# An antibody Fv against a PTS sugar transporter subunit IIA

The binder covered a helical surface of the Oceanobacillus PTS sugar transporter subunit IIA, where leucines sat among acidic and basic side chains, along with a neighboring patch of strand and loops.

Target sequence: MLKEYLQSNLVFKNIECESFKDVLAAVSEKLVELSFVSEEFEEALLIREKDYPTGLLLNGYTAAIPHGGAEFVKKDFISVVTLKNPIVMNRMDNPEETLTVDTLFILGFGSSDLHLTALRQLMEIIQNKETMEQIKNGKELQTLI

Starting Fv: VH: EVQLQQSGPELVQPGASVKISCKTSGYNFNYYLTHWVKQSHGKSLEWIGGIFAYPGETSYKQSFKDKATLTVDKSSSTAYMELNSLTSEDSAVYYCATLNTQYWGQGTLVTVSA VL: DILLTQSPAILSVSPGERVSFSCRASQSVENRLHWFQQRINGSPRLLIEYSNNLASGIPSRFSGSGSGTDFTLTINSVESEDIADYYCQQDDIIPLTFGSGTKLEIK

The predicted pose of the binder on its target:
Amino acid sequence: MLKEYLQSNLVFKNIECESFKDVLAAVSEKLVELSFVSEEFEEALLIREKDYPTGLLLNGYTAAIPHGGAEFVKKDFISVVTLKNPIVMNRMDNPEETLTVDTLFILGFGSSDLHLTALRQLMEIIQNKETMEQIKNGKELQTLI
Amino acid sequence: EVQLQQSGPELVQPGASVKISCKTSGYNFNYYLTHWVKQSHGKSLEWIGGIFAYPGETSYKQSFKDKATLTVDKSSSTAYMELNSLTSEDSAVYYCATLNTQYWGQGTLVTVSA
Amino acid sequence: DILLTQSPAILSVSPGERVSFSCRASQSVENRLHWFQQRINGSPRLLIEYSNNLASGIPSRFSGSGSGTDFTLTINSVESEDIADYYCQQDDIIPLTFGSGTKLEIK
Repeated sequence: MLKEYLQSNLVFKNIECESFKDVLAAVSEKLVELSFVSEEFEEALLIREKDYPTGLLLNGYTAAIPHGGAEFVKKDFISVVTLKNPIVMNRMDNPEETLTVDTLFILGFGSSDLHLTALRQLMEIIQNKETMEQIKNGKELQTLI
Repeated sequence: EVQLQQSGPELVQPGASVKISCKTSGYNFNYYLTHWVKQSHGKSLEWIGGIFAYPGETSYKQSFKDKATLTVDKSSSTAYMELNSLTSEDSAVYYCATLNTQYWGQGTLVTVSA
Repeated sequence: DILLTQSPAILSVSPGERVSFSCRASQSVENRLHWFQQRINGSPRLLIEYSNNLASGIPSRFSGSGSGTDFTLTINSVESEDIADYYCQQDDIIPLTFGSGTKLEIK
């Protein structure tokens, strides 16, 4: 089911950002333009990330899965972002610790059932190191699944 | 090694509540949903709901929304399911499962009798 | 909710025979169809994930095929230890659903 929510116009490849706030600003501008979210989505996700960090420490690599803002989602989506230089984010399973990420999966789902389904399926995918390497090398996730 | 150890069997009266535990080890509890599944004697498996430990987000099958409550204790990597207002129809084996239902607990028999 | 219809309800075969289990979904689940074995008094055991991928530790006599709505589990040479109930399960969408099961008996 993930393929339905992955689109090439929501993939941001090798962009330069200094922080999660910068990433979110860039992505949210496009999401609003394409009517995926309302303007409030950006701040909602920024607050959610502060309260519930999504940085993942995986086996030999990292990623983040920012999500939230369900009430501001007009069309369900997954945005894949790769960064030229890693940014600092807080760790999901130990929020006082930080890690660096260069790959983010930003999720916007208005339904809690779809949200949990997407998270579950995405967590399966990001455990595959070869898939993550292909994404970092410019392949789009929807072509790999 | 991944292990899910469930609490022991329960014999309860109608109208009571029961809380079943599922203690996990061998994987990152915070990264995966814990699923709960009911199996009545001689019948198929029925998904009750799931909980993503962080921050405790839940989803339930509609028929269980007023019956089951899922919670977690992240510090002990333990998931819980509470079943309320028990009737004889709730008598079953209840399983927890994780890693996309790859690993299952041993099951907890709940028997509701007068 | 996605209905999974398993057929037949009971398969009765001799040791060494090839047997196939059928599972049909009420709508496409792509490849997100998994097969489980449940022996008497046991917990479900994953056999096949994603339609055709053999799970770790499962004997190579088990295989799976299909996509979309029609799926098949095959045991190419049945052994006495394969006496069990077999369930298909989809995890494409919530609620997760299971088929009604097929009981395998050895003659």

All structures and outcomes here were computed, and experiments might show otherwise. Binder residues are marked HC (heavy chain) or LC (light chain) and numbered sequentially along each chain; unmarked residues belong to the target. Each mutant was compared with its parent, the best design up to that point.

## HC L33K/Y54H and LC R32E/D92S

HC Leu33 rested against Arg120, while HC Tyr54 touched Tyr52, Pro53 and Met92. LC Arg32 formed a salt bridge with Glu124, and LC Asp92 hydrogen-bonded to Met1 and Gln121. The mutant scored far below the parent. It could not be placed reliably, so contacts offered no explanation, though an acid facing Glu124 may have been repelled.

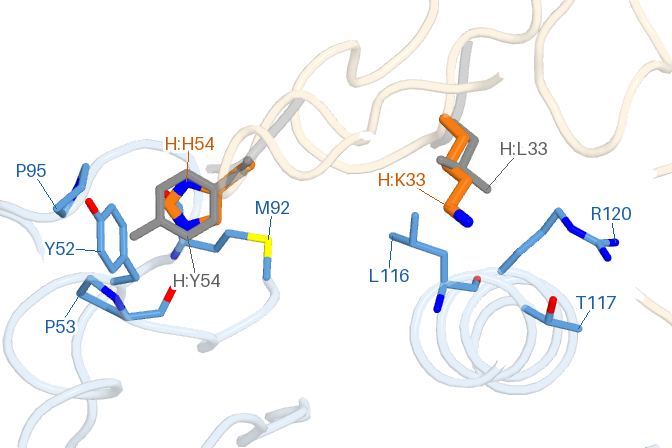
HC Y54H/L33K overlaid on the parent's pose near Tyr52, Met92 and Arg120, with old side chains gray, new ones orange and target residues blue. Dashes in these pictures mark polar contacts in a single prediction; the text goes by what most predictions agree on, which may be fewer bonds.

## HC H35E/Y54V/S59Y and LC I94K

HC His35 grazed Arg120, HC Tyr54 bonded to the Pro53 backbone, and HC Ser59 bonded to Asp113. LC Ile94 lay against Asp113, Leu116 and Thr117. Together, the substitutions were predicted to impair binding. HC Glu35 paired with Arg120 and LC Lys94 with Asp113, but HC Val54 reached only Met92, HC Tyr59 lacked the Asp113 bond, and HC Glu57 lost its salt bridge to Arg48. These losses apparently outweighed the new charge pairs.

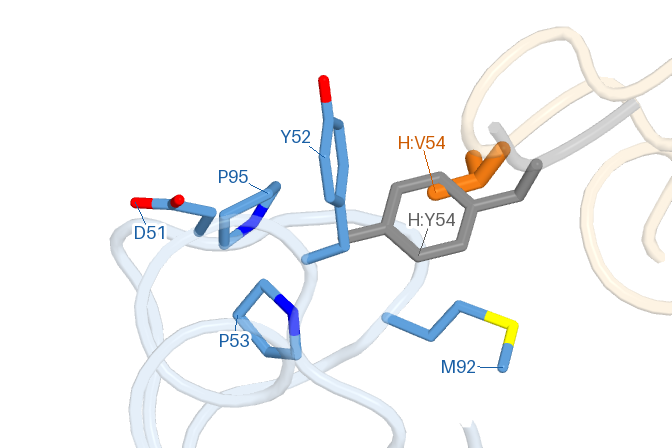
HC Y54V beside Tyr52, Pro53 and Met92.

## HC N28T/N30A/L33F/P55S

In CDR-H1, HC Asn28 and HC Asn30 met Asp93, and HC Leu33 touched Arg120. In CDR-H2, HC Pro55 leaned on Tyr52. This mutant scored above the parent and replaced it. HC Phe33 spanned Leu116 and Arg120, HC Thr28 and HC Ala30 sat against Asp93, and HC Ser55 brushed Arg48. The larger ring may have covered the helix better, but no substitution was tested alone.

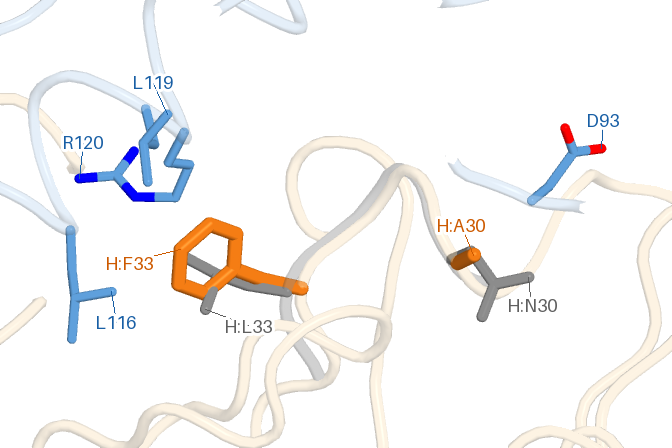
HC L33F/N30A with Asp93, Leu116 and Arg120.

## LC D92E

LC Asp92, in CDR-L3, bonded to the Met1 backbone and, through its own backbone, to Gln121. Lengthening it left predicted binding essentially unchanged, and the parent stayed. The glutamate added packing against Met1 but lost the Gln121 bond, perhaps an even trade.

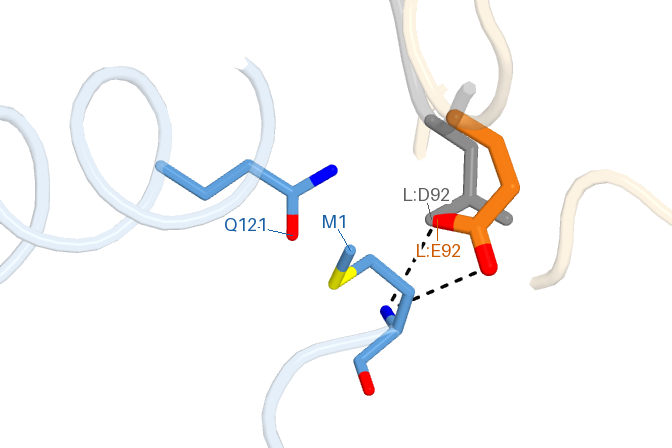
LC D92E near Met1 and Gln121.

## HC T58R/N100R and LC R32S/I93R

HC Asn100, in CDR-H3, touched Glu124, while LC Arg32 paired with that acid and lay against Gln121. HC Thr58 and LC Ile93 made only glancing contacts. By the model, the mutant was less likely to bind. HC Arg100 formed a salt bridge with Glu124, but LC Ser32 made no lasting contact, and HC Tyr32 and HC Ser59 lost their bonds to Gln127 and Asp113. The replacement bridge seemingly could not compensate.

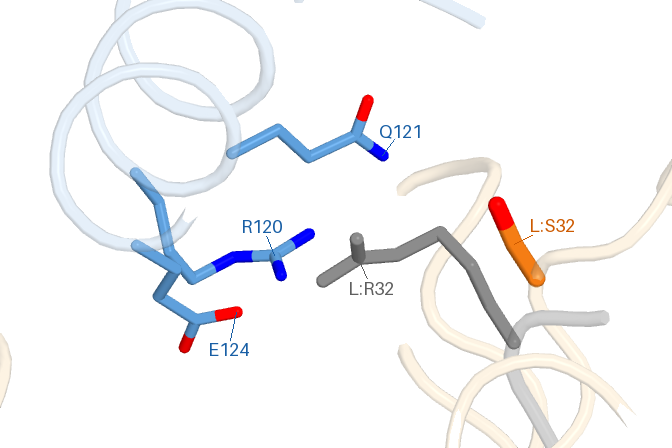
LC R32S with Arg120, Gln121 and Glu124.

## HC F52L and LC S51A/N53K/D92E

HC Phe52 packed against Met92 and Leu119, and LC Asp92 bonded to Met1 and Gln121. LC Ser51 and LC Asn53, in CDR-L2, had no stable target contact. The combination was expected to enhance affinity and became the parent. HC Leu52 only skimmed Leu119, LC Glu92 met Met1, and the CDR-L2 pair stayed out of contact. HC Tyr32 gained packing against Met123, while HC Tyr31 lost a bond to Asp93. These shifts did not clearly explain the gain, and LC D92E alone had been neutral.

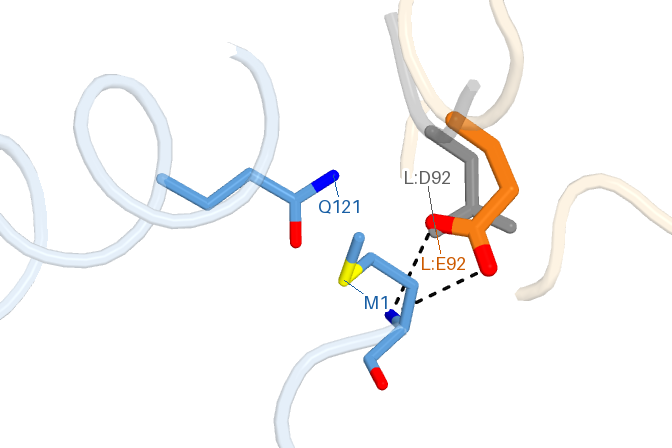
LC D92E alongside Met1 and Gln121.

## HC E57R

HC Glu57, in CDR-H2, paired with Arg48 and rested on Leu116. Reversing its charge was predicted to impair binding severely. No dependable pose emerged. The likely cause was loss of the salt bridge, perhaps compounded by repulsion from Arg48.

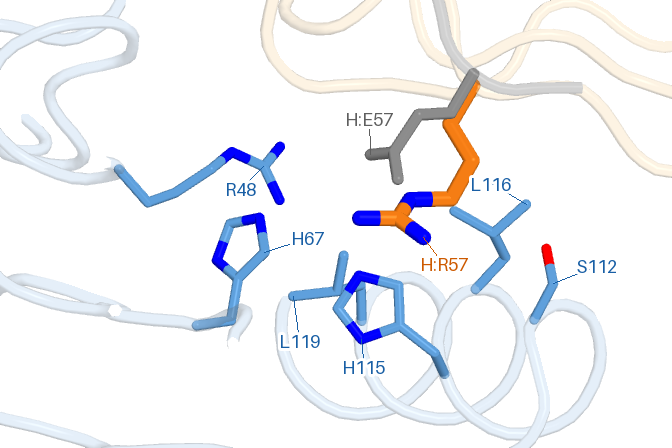
HC E57R overlaid on the parent's pose near Arg48, His115 and Leu116.

## HC Y31F/F33L/Y54M/T58E

Besides packing, HC Tyr31 bonded to the Leu57 backbone, and HC Tyr54 to His67 and the Tyr52 backbone. HC Phe33 covered Leu116 and Arg120, and HC Thr58 grazed Leu116. The mutant scored far below the parent. HC Phe31 and HC Met54 kept the packing without the hydrogen bonds, while HC Leu33 and HC Glu58 hardly reached the target. The missing hydroxyls and thinner coverage of the helix were plausible causes that could not be separated.

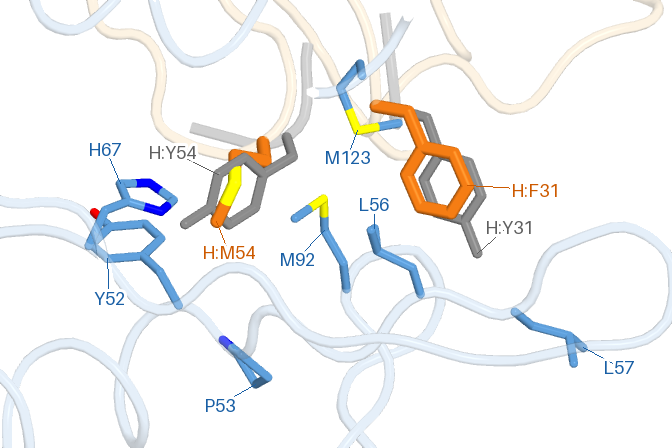
HC Y31F/Y54M among Tyr52, Leu57, His67 and Met92.

## LC I93T

LC Ile93, in CDR-L3, had no persistent contact with the target. The mutant scored about level with the parent and was not kept. Threonine made no lasting contact either, suggesting that this side chain contributed little.

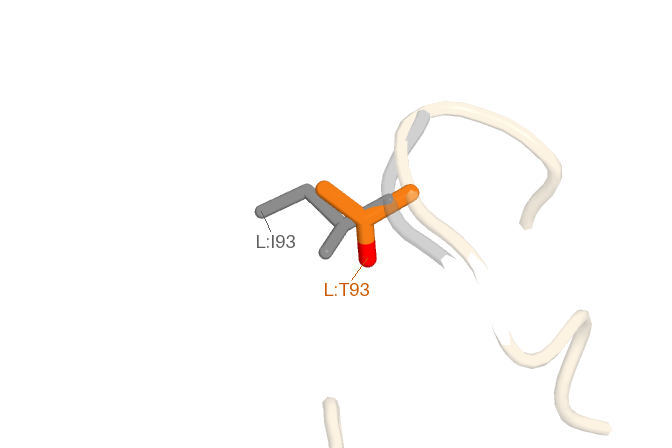
LC I93T, with no target residue close enough to draw.

## LC P95R

LC Pro95, further along CDR-L3, also lacked a stable target contact. Arginine was predicted to improve binding and was carried forward. It formed a salt bridge with Asp113, and neighboring LC Ile94 gained packing against Asp113 and Leu116. Reaching this acid probably outweighed the loss of the LC Asp91 bridge to Arg120 and the LC Glu92 bond to Met1.

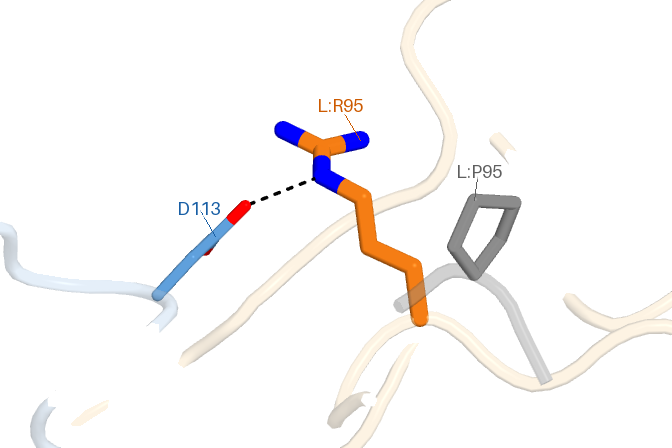
LC P95R with Asp113.

## HC Y31K/F33R/Y54P/E57K

HC Tyr31 and HC Tyr54 packed and hydrogen-bonded across the strand and loop patch, HC Phe33 covered Leu116 and Arg120, and HC Glu57 paired with Arg48. The model judged this mutant far less likely to bind. Its placement was uncertain, but removing these aromatic rings and adding positive charge near Arg48 and Arg120 probably suited the surface poorly.

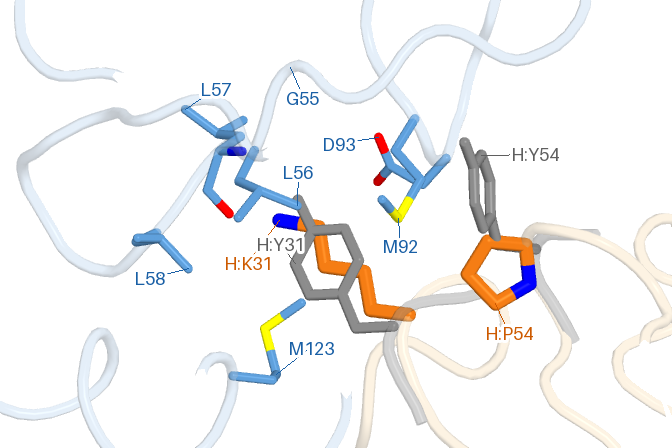
HC Y31K/Y54P overlaid on the parent's pose near Leu56, Leu57 and Met92.

## HC F33I/L52A/S59Y and LC Y50F

HC Phe33 lay over Leu116 and Arg120, and HC Leu52 skimmed Leu119. HC Ser59 bonded to Asp113, and LC Tyr50 to Glu124. These substitutions were expected to reduce affinity sharply. HC Ile33 and HC Ala52 fell out of contact, and although HC Tyr59 touched Leu116, both hydrogen bonds disappeared, as did the HC Glu57 salt bridge. The damage may have been cumulative.

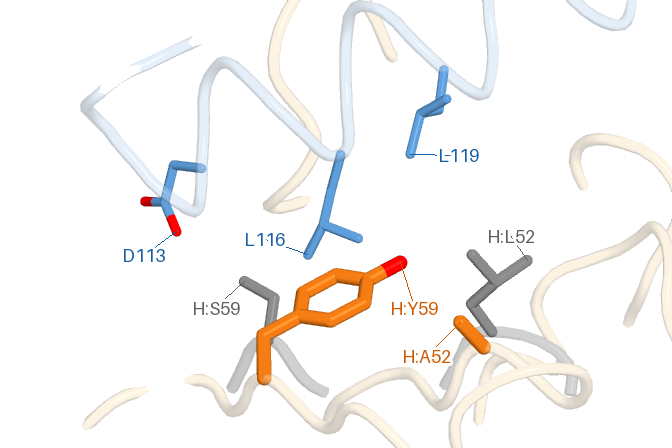
HC S59Y/L52A near Asp113, Leu116 and Leu119.

## HC E57F

In the parent, HC Glu57 still bridged to Arg48 and touched Leu116. With phenylalanine there, the mutant scored far below the parent, and no reliable pose was found. Since a neutral ring and arginine both fared badly, losing the acid or adding bulk seemed a better explanation than repulsion alone.

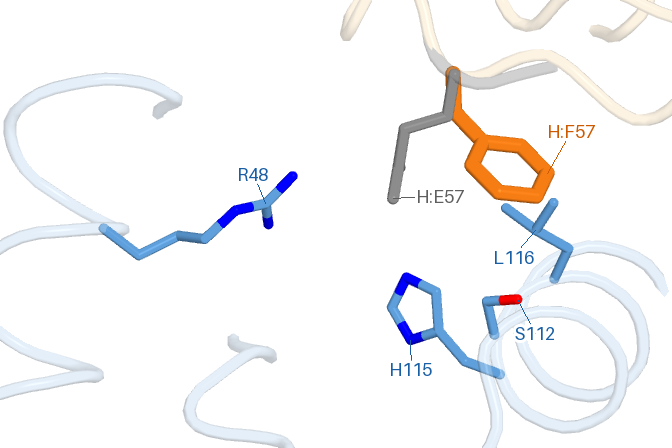
HC E57F overlaid on the parent's pose beside Arg48, His115 and Leu116.

## LC D91S

LC Asp91 packed against Arg120, bonded to it through the backbone, and sat near the like-charged Glu124. Serine made little difference to predicted binding and was not adopted. The backbone bond survived, and LC Glu92 regained its bond to Met1. Reduced repulsion may have offset the lost packing.

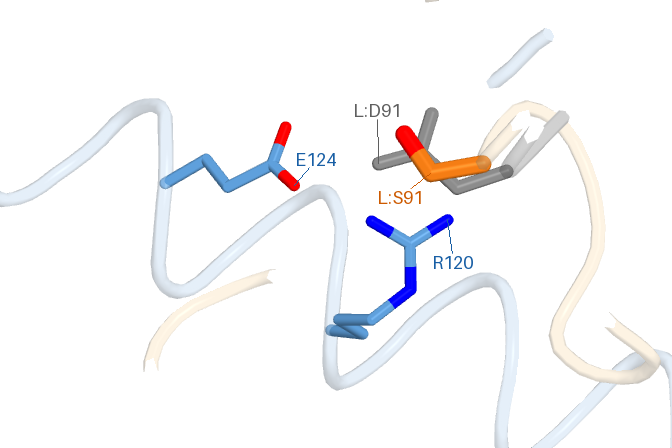
LC D91S with Arg120 and Glu124.

## The resulting design and the target's preferences

The best design carried HC N28T/N30A/L33F/F52L/P55S and LC S51A/N53K/D92E/P95R. It scored far above the start, with a confidently modelled interface.

Final Fv: VH: EVQLQQSGPELVQPGASVKISCKTSGYTFAYYFTHWVKQSHGKSLEWIGGILAYSGETSYKQSFKDKATLTVDKSSSTAYMELNSLTSEDSAVYYCATLNTQYWGQGTLVTVSA VL: DILLTQSPAILSVSPGERVSFSCRASQSVENRLHWFQQRINGSPRLLIEYANKLASGIPSRFSGSGSGTDFTLTINSVESEDIADYYCQQDEIIRLTFGSGTKLEIK

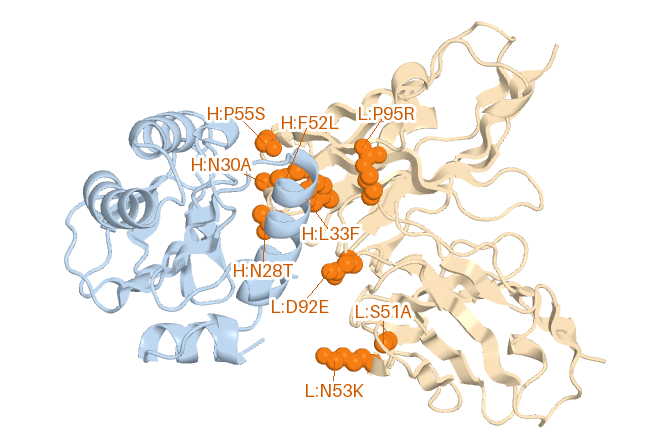
The whole final complex, with the target pale blue, the binder pale orange and side chains differing from the start as orange spheres.

The predictions most directly favored an acid at HC 57 facing Arg48 and an arginine at LC 95 reaching Asp113, both supported by single substitutions. Combined mutants suggested keeping tyrosines at HC 31 and HC 54, which both packed and bonded to the target's backbone, and phenylalanine at HC 33 over Leu116 and Arg120. With the same caveat, they favored a small hydrogen-bonding residue at HC 59, and LC Arg32 and LC Tyr50 beside Glu124. LC 91, LC 92 and LC 93 tolerated modest changes.

The predictions argued against basic or bulky residues at HC 57, against stripping the rings or hydroxyls from the heavy-chain tyrosines, and against adding salt bridges at the expense of established packing and hydrogen bonds.